# Designing a nanobody against a bacterial regulatory protein

Target, a bacterial regulatory protein: MKRIPVDTTKLRILAAGQPAPATNPDGSPRLNRAGQALTNVPVLVLAEGGRPESVNVRVPSPVPPLGDLAPLRFTGLVAWHWTLDNGRSGVSLTAEAVHVDGAPKAASAGSR

Starting nanobody, numbered sequentially along its chain: EVQLVESGGGLVQAGGSLRLSCVASGIDLGDHVMAWYRQPPGNERDWVATIGDEIIKYADSVKGRFTVSRDNAKNTLYLQMNSLEPEDTATYYCWDSDIEIWGQGTLVTVSS

Co-folded model of the target and the binder:
């Protein structure tokens, strides 16, 4: 099963807890294929007509602290639905970056 | 469906070698961060080695003796274990870091 880009134009994604380092079973930092450490970002996903869903999105570290229920925008959000031979299934969500949605972009000129 | 199946374990004398295999189905193994763990009798699972695109890492206890590799055409992860010691006796597990699943394990017994 291939990873599928998520169309977020019909979704509202809210911060649902503190981002935390993703860890391996031995407690070491979890890495992506390029060797970057990953952060779990807990979110609520709200779709029209649907129930809210609580999931984690993994993104490369660092991720700054996010406000409670802050609206989020992810760059390159993808989902992968997987099924095990014992009938268990799940969805893995990853993204390249996370930002607070609607926050003004910093101007490229001068520091503030 | 996703499945990880280890093989190649057995009884070997100290100083000997074994090559373990982990055949994956339902994923493209080359797109994931894969690892080997081992569980000595009566102990917790210990990290052994990790492989991604640009990273290969080893636990200090196995450096220079073990080599992790993969053959993406066969969708197979390998662990070449040389200069085996009785302390290497364990059940060895394949781990997919991206979806957090284990294989069933393969037993390696190193006799003195």
């Amino acid at each position: 099963m291939k990873r599928i880009p998520v169309d977020t134009t019909k979704l509202r994604i809210l911060a649902a807890g503190q981002p935390a380092p993703a860890t391996n079973p031995d407690g070491s930092p979890r890495l992506n294929r390029a060797g970057q450490a990953l952060t779990n970002v807990p979110v609520l996903v709200l779709a029209e007509g649907g129930r809210p869903e609580s999931v984690n999105v993994r993104v490369p570290s660092p991720v700054p602290p996010l406000g409670d229920l802050a609206p989020l925008r992810f760059t390159g959000l993808v989902a992968w639905h997987w099924t095990l031979d014992n009938g268990r299934s799940g969805v893995s969500l990853t993204a390249e970056a996370v930002h607070v949605d609607g926050a003004p972009k910093a101007a490229s000129a001068g520091s503030r | 469906e996703v499945q990880l199946v280890e093989s190649g374990g057995g009884l070997v004398q100290a100083g000997g070698s074994l090559r373990l295999s982990c055949v994956a189905s339902g994923i493209d193994l080359g797109d994931h961060v894969m690892a080997w763990y081992r569980q000595p009798p009566g102990n917790e699972r210990d990290w052994v080695a990790t492989i991604g695109d640009e990273i290969i890492k080893y636990a200090d206890s196995v450096k220079g003796r073990f080599t992790v590799s993969r053959d993406n055409a066969k969708n197979t992860l390998y662990l070449q274990m040389n200069s085996l010691e009785p302390e290497d006796t364990a059940t060895y597990y394949c781990w997919d870091s991206d979806i957090e699943i284990w294989g069933q394990g393969t037993l390696v017994t190193v006799s003195s």

Every structure and binding outcome here is a prediction from a modelled interface, not a measurement.

## The target's arginines and their neighbours

Trial 1. What do V33A and I99L do together? Binder V33, in CDR1, rests against target N32 and R33, while binder I99, in CDR3, lies against target W80 and W82.

Result: Predicted binding is far weaker than for the starting design. The nanobody no longer has a reliable position on the target. Alanine may leave a gap, or leucine may fit poorly beside the tryptophans, but the effects cannot be separated.

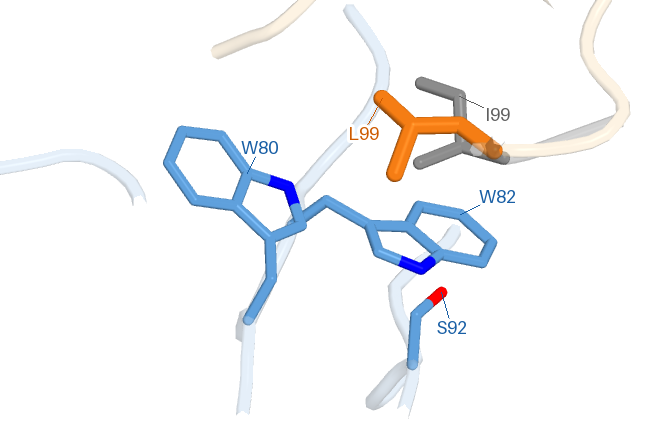
Binder change I99L beside target W80, W82 and S92, with the old side chain gray, the new one orange and target residues blue. Throughout, dashed lines are the polar contacts of just the one model drawn; the text goes by what most predictions agree on, which may be fewer bonds.

Trial 2. What follows from D31Y with D98R? Binder D31, in CDR1, forms a salt bridge with target R33. Binder D98, in CDR3, forms one with target R3 and makes a backbone hydrogen bond to target R58.

Result: The pair is predicted to diminish binding sharply, and no dependable complex emerges. Removing two acids and adding a positive charge probably suits this arginine-rich surface badly, though neither change is tested alone.

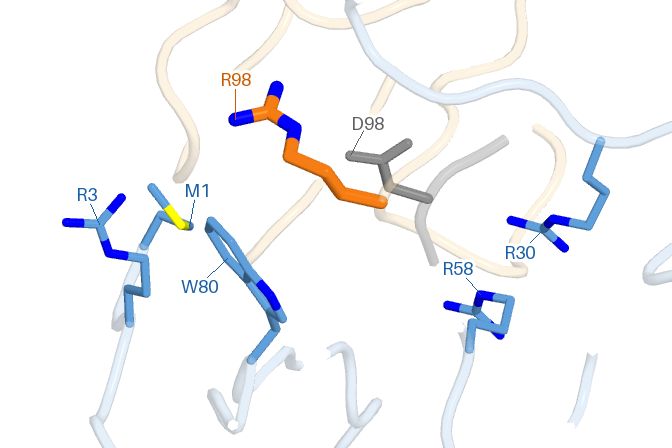
Binder change D98R with target M1, R3, R30, R58 and W80.

Trial 3. How does CDR2 respond to D53P and I55T? Binder D53 lies against target R33, sharing a salt bridge and a backbone hydrogen bond with it. Binder I55 touches target L31 and G35.

Result: Predicted affinity decreases greatly, and the placement becomes uncertain. Proline restricts the backbone and cannot donate a hydrogen bond, while threonine offers less nonpolar surface than isoleucine. Either could unsettle the fit against this target loop.

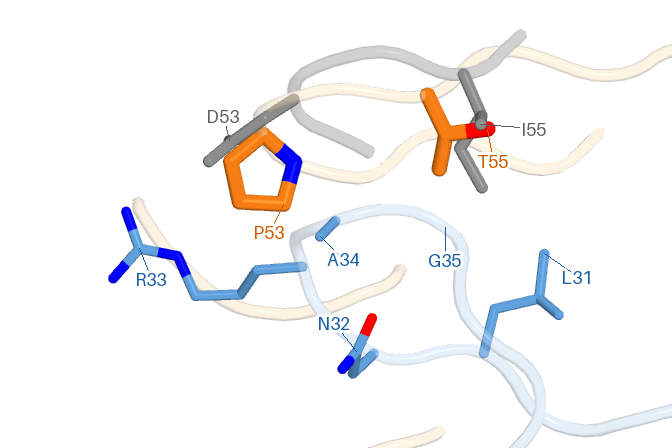
Binder changes I55T and D53P beside the target loop from L31 to G35.

Trial 4. What does S97N do in CDR3, where binder S97 makes a backbone hydrogen bond to target R30?

Result: Predicted binding is weaker. Asparagine keeps the hydrogen bond and also leans on R30, and binder E1 gains contact with target L84. These contacts do not explain the loss, although the larger side chain may be awkward to accommodate.

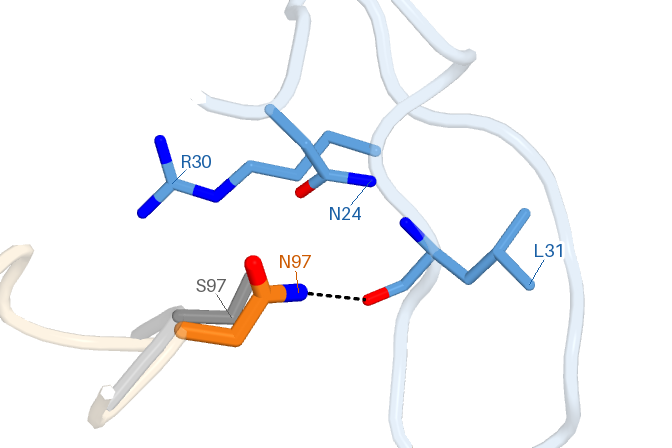
Binder change S97N near target N24, R30 and L31.

Trial 5. What about V33F alone, replacing the CDR1 valine that meets target N32 and R33?

Result: This change is predicted to diminish binding severely, so the starting sequence remains the best design so far. The model finds no convincing arrangement, suggesting that an aromatic ring is too bulky for the space valine occupies.

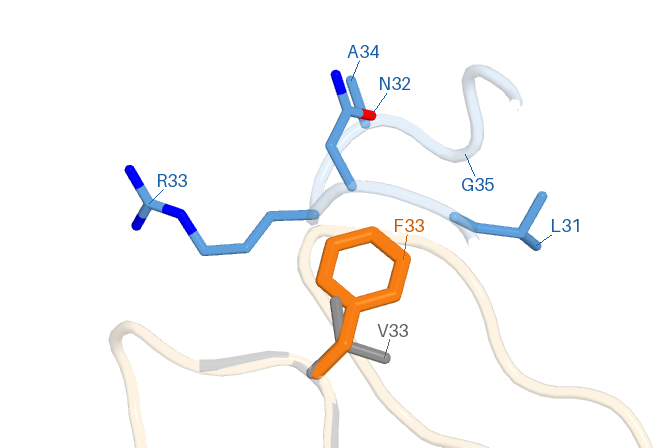
Binder change V33F, laid onto the earlier design's pose, beside target L31 through G35.

Trial 6. What happens with I55Y and D98E? In CDR2, binder I55 contacts target L31 and G35. In CDR3, binder D98 pairs with target R3 and has a backbone hydrogen bond to target R58.

Result: Predicted affinity increases, and both changes are carried forward. Y55 spreads across target L31, R33, A34 and G35 and hydrogen bonds to the backbone of N32. E98 preserves both interactions of the aspartate. Elsewhere, target L84 trades contact with binder V2 for binder E1. Tyrosine's broad ring and hydroxyl offer a plausible explanation, but glutamate's longer reach may also contribute.

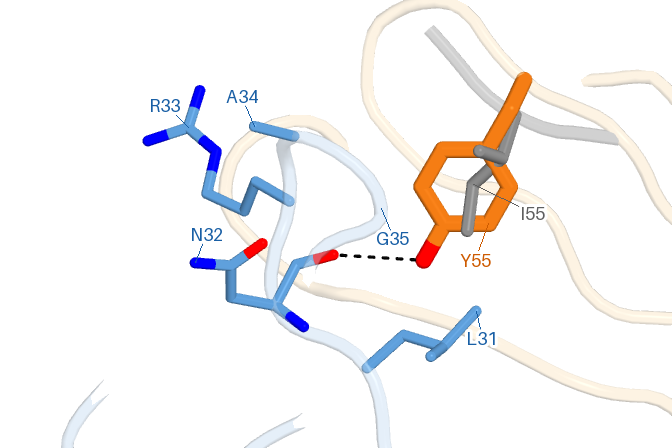
Binder change I55Y against target L31, N32, R33, A34 and G35.

## The strand around target W80 and W82

Trial 7. What does I99G do, removing the CDR3 side chain that lies against target W80 and W82?

Result: It is predicted to boost binding and joins the best design so far. G99 only grazes target W80, W82 and S92. However, binder V2 and E98 gain contact with W80, and binder D31 gains a backbone hydrogen bond to target R3. Less bulk, or a more flexible backbone, may let the surrounding residues settle closer.

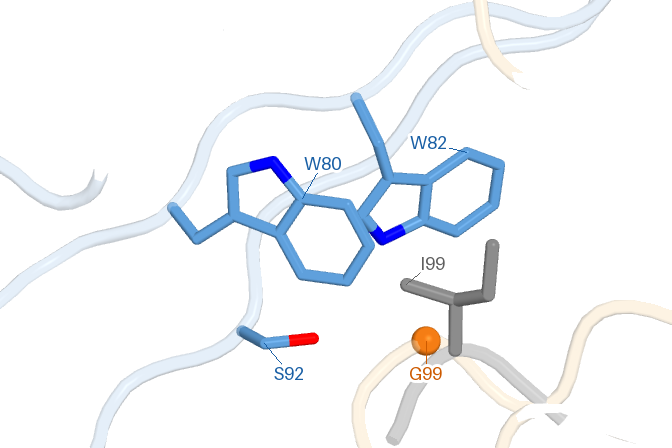
Binder change I99G beside target W80, W82 and S92.

Trial 8. How does I101Y fare? In the best design so far, this CDR3 isoleucine sits against target W82 and L84.

Result: Predicted affinity decreases. Tyrosine keeps both partners and reaches target W80. Binder V2 shifts from W80 toward target L84 and D85, and binder W95 loses contact with target R30. The ring appears to find room by disturbing its neighbours, which may outweigh its added contact.

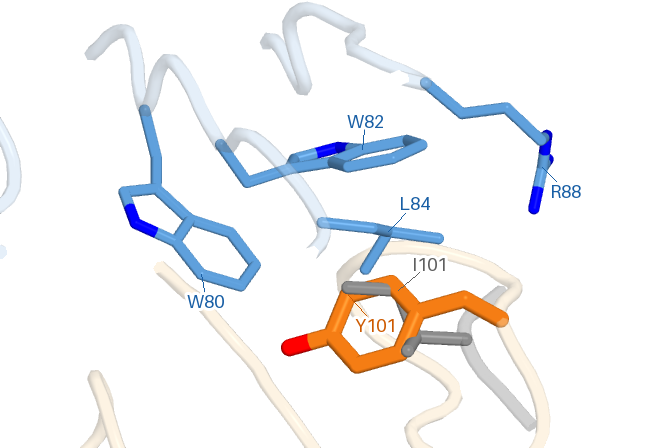
Binder change I101Y among target W80, W82, L84 and R88.

Trial 9. What comes of I27L, at the CDR1 position that touches target W80?

Result: Predicted binding is stronger, and L27 is kept. Leucine still meets W80, binder D96 now touches that ring too, and binder E98 gains contact and a hydrogen bond with target S92. Leucine is the same size as isoleucine but branches farther from the backbone, which may let CDR1 and CDR3 fit more snugly around the tryptophan.

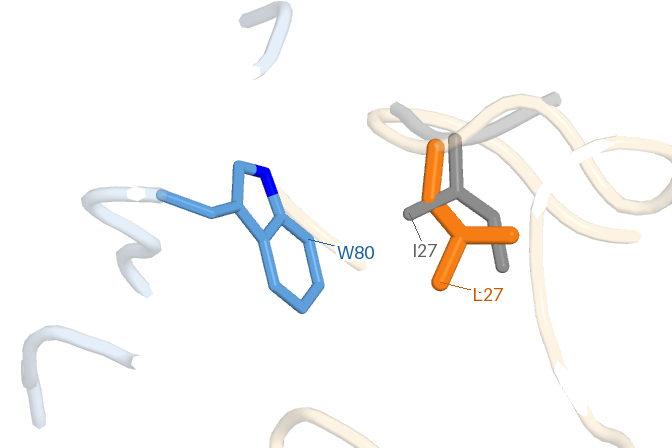
Binder change I27L next to target W80.

## The target's loop and strand contacts

Trial 10. What do Y55V and I101L do together? Binder Y55, in CDR2, covers target L31, A34 and G35 and hydrogen bonds to the N32 backbone. Binder I101, in CDR3, contacts target W82 and L84.

Result: They are predicted to diminish binding. V55 retains only the G35 contact, whereas L101 keeps both partners. Binder E54 gains contacts with target R33 and A34, but binder D96 leaves target W80. Losing tyrosine's ring and hydroxyl is a likely cost, although leucine may share responsibility.

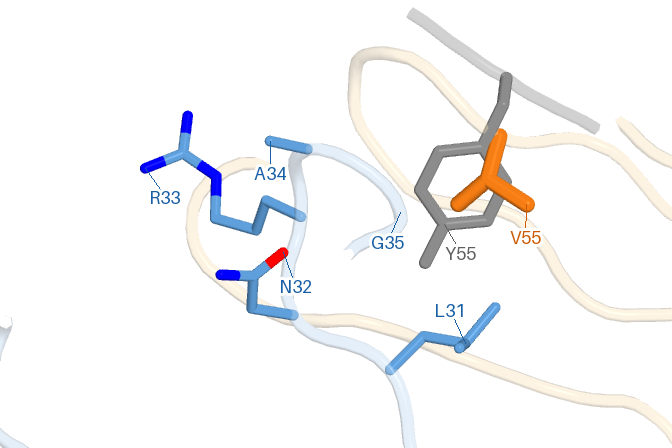
Binder change Y55V along the target loop from L31 to G35.

Trial 11. What is the effect of L27V, shortening the CDR1 side chain that rests on target W80?

Result: Predicted binding is weaker. Valine still touches W80, and the contact pattern offers no explanation. Like the original isoleucine, valine branches next to the backbone, so shape as well as reach may matter.

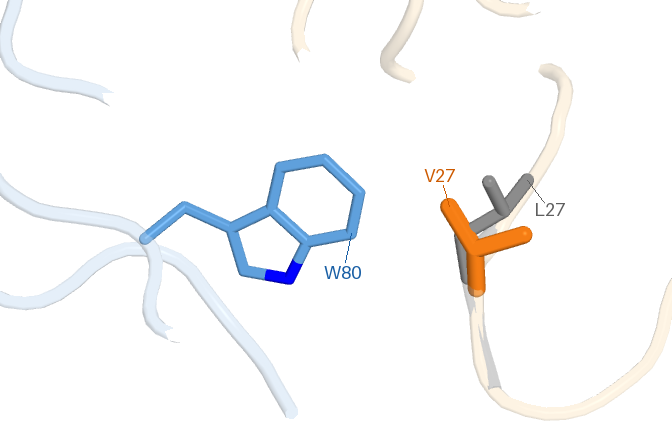
Binder change L27V next to target W80.

Trial 12. How does CDR3 respond to W95M and D96F? Binder W95 lies across target N24, P25 and R30, and binder D96 touches target W80.

Result: Predicted affinity decreases steeply. M95 reaches only P25, and F96 finds no lasting partner. Binder L27 also loses target W80, binder Y37 stops resting on target P25, and binder D31 loses its salt bridge to target R33. A few contacts form elsewhere, suggesting that the whole interface shifts. Either the missing tryptophan or the added phenylalanine could cause this.

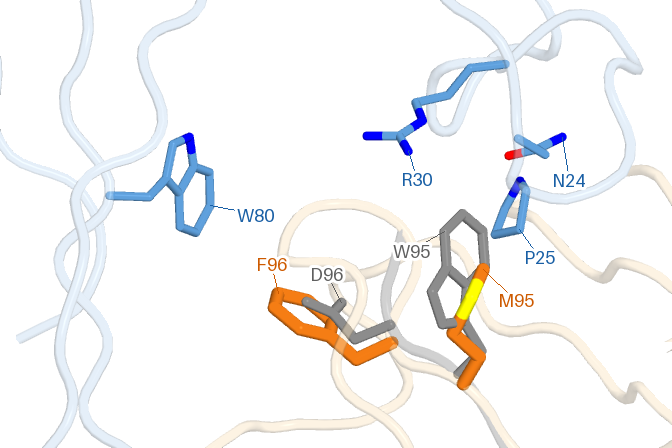
Binder changes W95M and D96F with target N24, P25, R30 and W80.

Trial 13. What does I101V do, taking one carbon from the CDR3 residue that meets target W82 and L84?

Result: Predicted binding is much weaker. Valine keeps L84 but loses W82. Binder D96 also parts from target W80, and binder E98 from target S92. Isoleucine's extra length probably braces CDR3 against the target's strands.

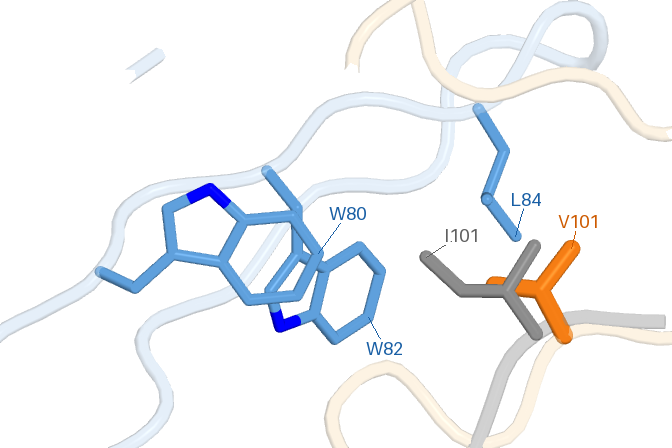
Binder change I101V beside target W80, W82 and L84.

Trial 14. What follows from G52W with E98L? Binder G52, in CDR2, just brushes target R33. Binder E98, in CDR3, forms a salt bridge with target R3, touches target W80 and S92, and makes hydrogen bonds with S92 and target R58.

Result: The pair is predicted to diminish binding drastically, leaving no trustworthy model of the complex. Leucine cannot replace glutamate's charge or side-chain hydrogen bonding, and tryptophan may crowd the target loop. Their separate costs are unknown.

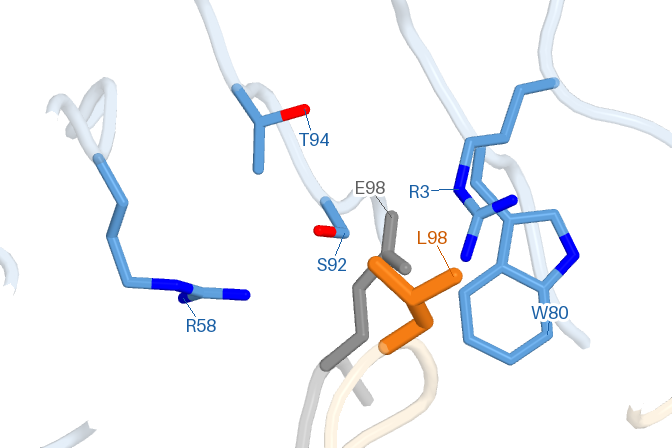
Binder change E98L, laid onto the earlier design's pose, with target R3, R58, W80, S92 and T94.

## Around target R30, R33 and W80

Trial 15. What happens with D53G? This CDR2 aspartate lies against target R33, forming both a salt bridge and a hydrogen bond between backbones.

Result: Predicted binding is essentially unchanged, and D53 stays. Glycine keeps only the backbone bond. Binder D31 also loses its bonds to R33, and binder R70 comes close to that like charge, while binder G30 and Y55 gain contacts with it. These gains may compensate, or the salt bridges to R33 may contribute little.

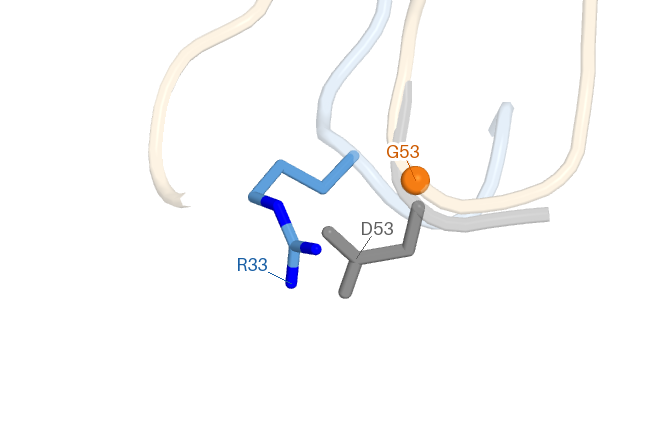
Binder change D53G beside target R33.

Trial 16. How does L27M fare in CDR1, where leucine contacts target W80?

Result: Predicted affinity holds about steady, so the best design so far keeps leucine. Methionine also meets W80. Binder G26 gains a backbone hydrogen bond with target M1, while binder E98 loses its hydrogen bond to target S92. A flexible nonpolar chain with no branch near the backbone seems to serve about as well.

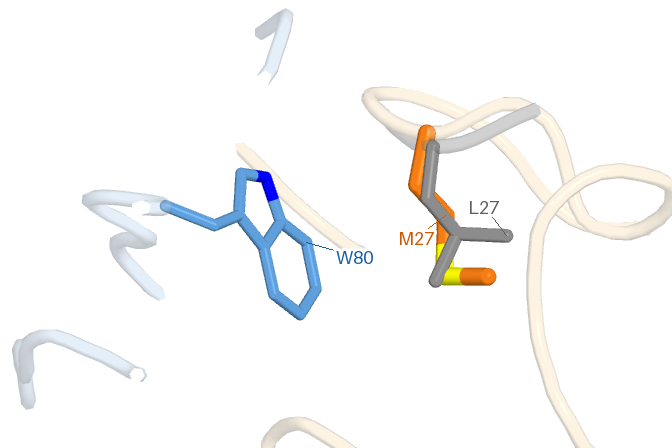
Binder change L27M next to target W80.

Trial 17. What does S97F do at the CDR3 serine that makes a backbone hydrogen bond to target R30?

Result: Predicted binding is far weaker, and the nanobody cannot be placed with confidence. Together with the milder loss from asparagine, this suggests a confined site where the penalty grows with side-chain size.

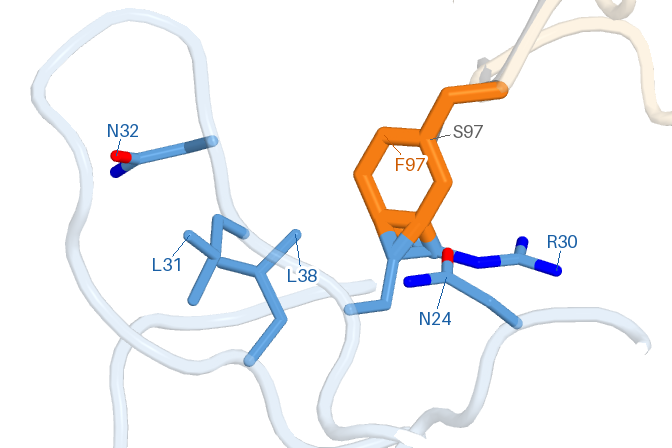
Binder change S97F among target N24, R30, L31, N32 and L38.

Trial 18. What comes of combining L27T and I101V? Binder L27, in CDR1, touches target W80, and binder I101, in CDR3, touches target W82 and L84.

Result: Predicted affinity decreases sharply, with no reliable arrangement of the partners. I101V already causes a large predicted loss alone, so the effect of threonine is unclear, though its short, polar side chain may suit the tryptophan poorly.

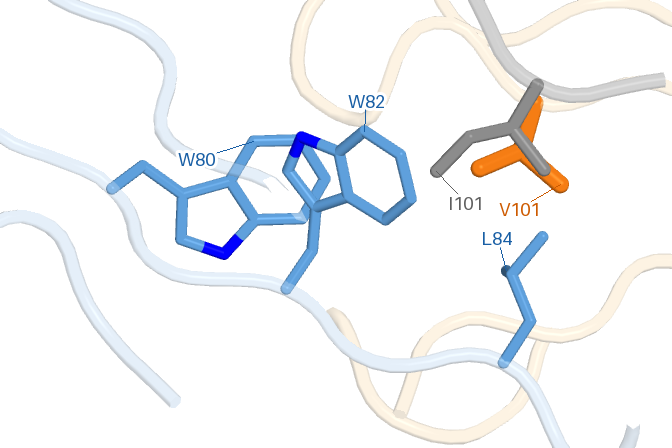
Binder change I101V, laid onto the earlier design's pose, beside target W80, W82 and L84.

## The whole interface

The overall best design comes from trial 9 and carries I27L, I55Y, D98E and I99G. Its predicted binding is far stronger than that of the starting nanobody, and its interface is modelled with confidence.

Final nanobody: EVQLVESGGGLVQAGGSLRLSCVASGLDLGDHVMAWYRQPPGNERDWVATIGDEYIKYADSVKGRFTVSRDNAKNTLYLQMNSLEPEDTATYYCWDSEGEIWGQGTLVTVSS

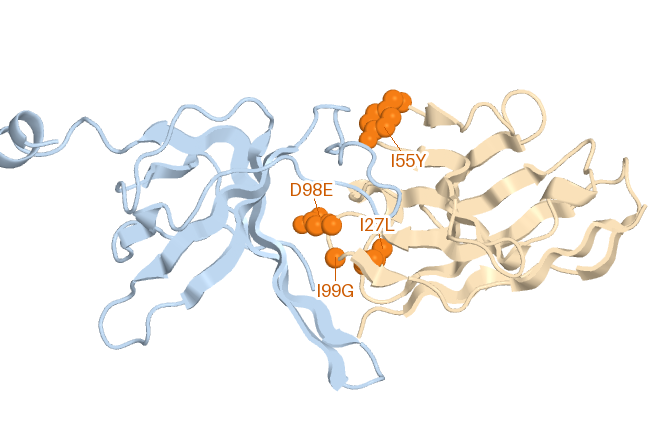
The final complex, with the target pale blue, the binder pale orange and the side chains that differ from the start as orange spheres.

What does this target want from a binder?

Against target W80, W82 and L84, the predictions favor nonpolar side chains of particular shapes. Binder position 27 does best with leucine or methionine, and position 101 with isoleucine rather than valine or tyrosine. At position 99 they favor glycine over isoleucine, apparently because it lets neighbouring residues approach.

Along the target loop from N24 to G35, the favored design has broad aromatic residues at binder positions 55 and 95, although these are only changed in pairs. It keeps compact residues at binder V33 and S97, where phenylalanine is strongly disfavored. Binder Y37, W47, E100 and W102 also contact this loop but are untested.

Facing target R3, the predictions point to an acid at binder position 98, with glutamate also reaching target S92. Both pairs of changes that remove this acid greatly weaken predicted binding, so arginine and leucine are best avoided there. By contrast, the acid at binder position 53 appears dispensable when the backbone hydrogen bond to target R33 survives.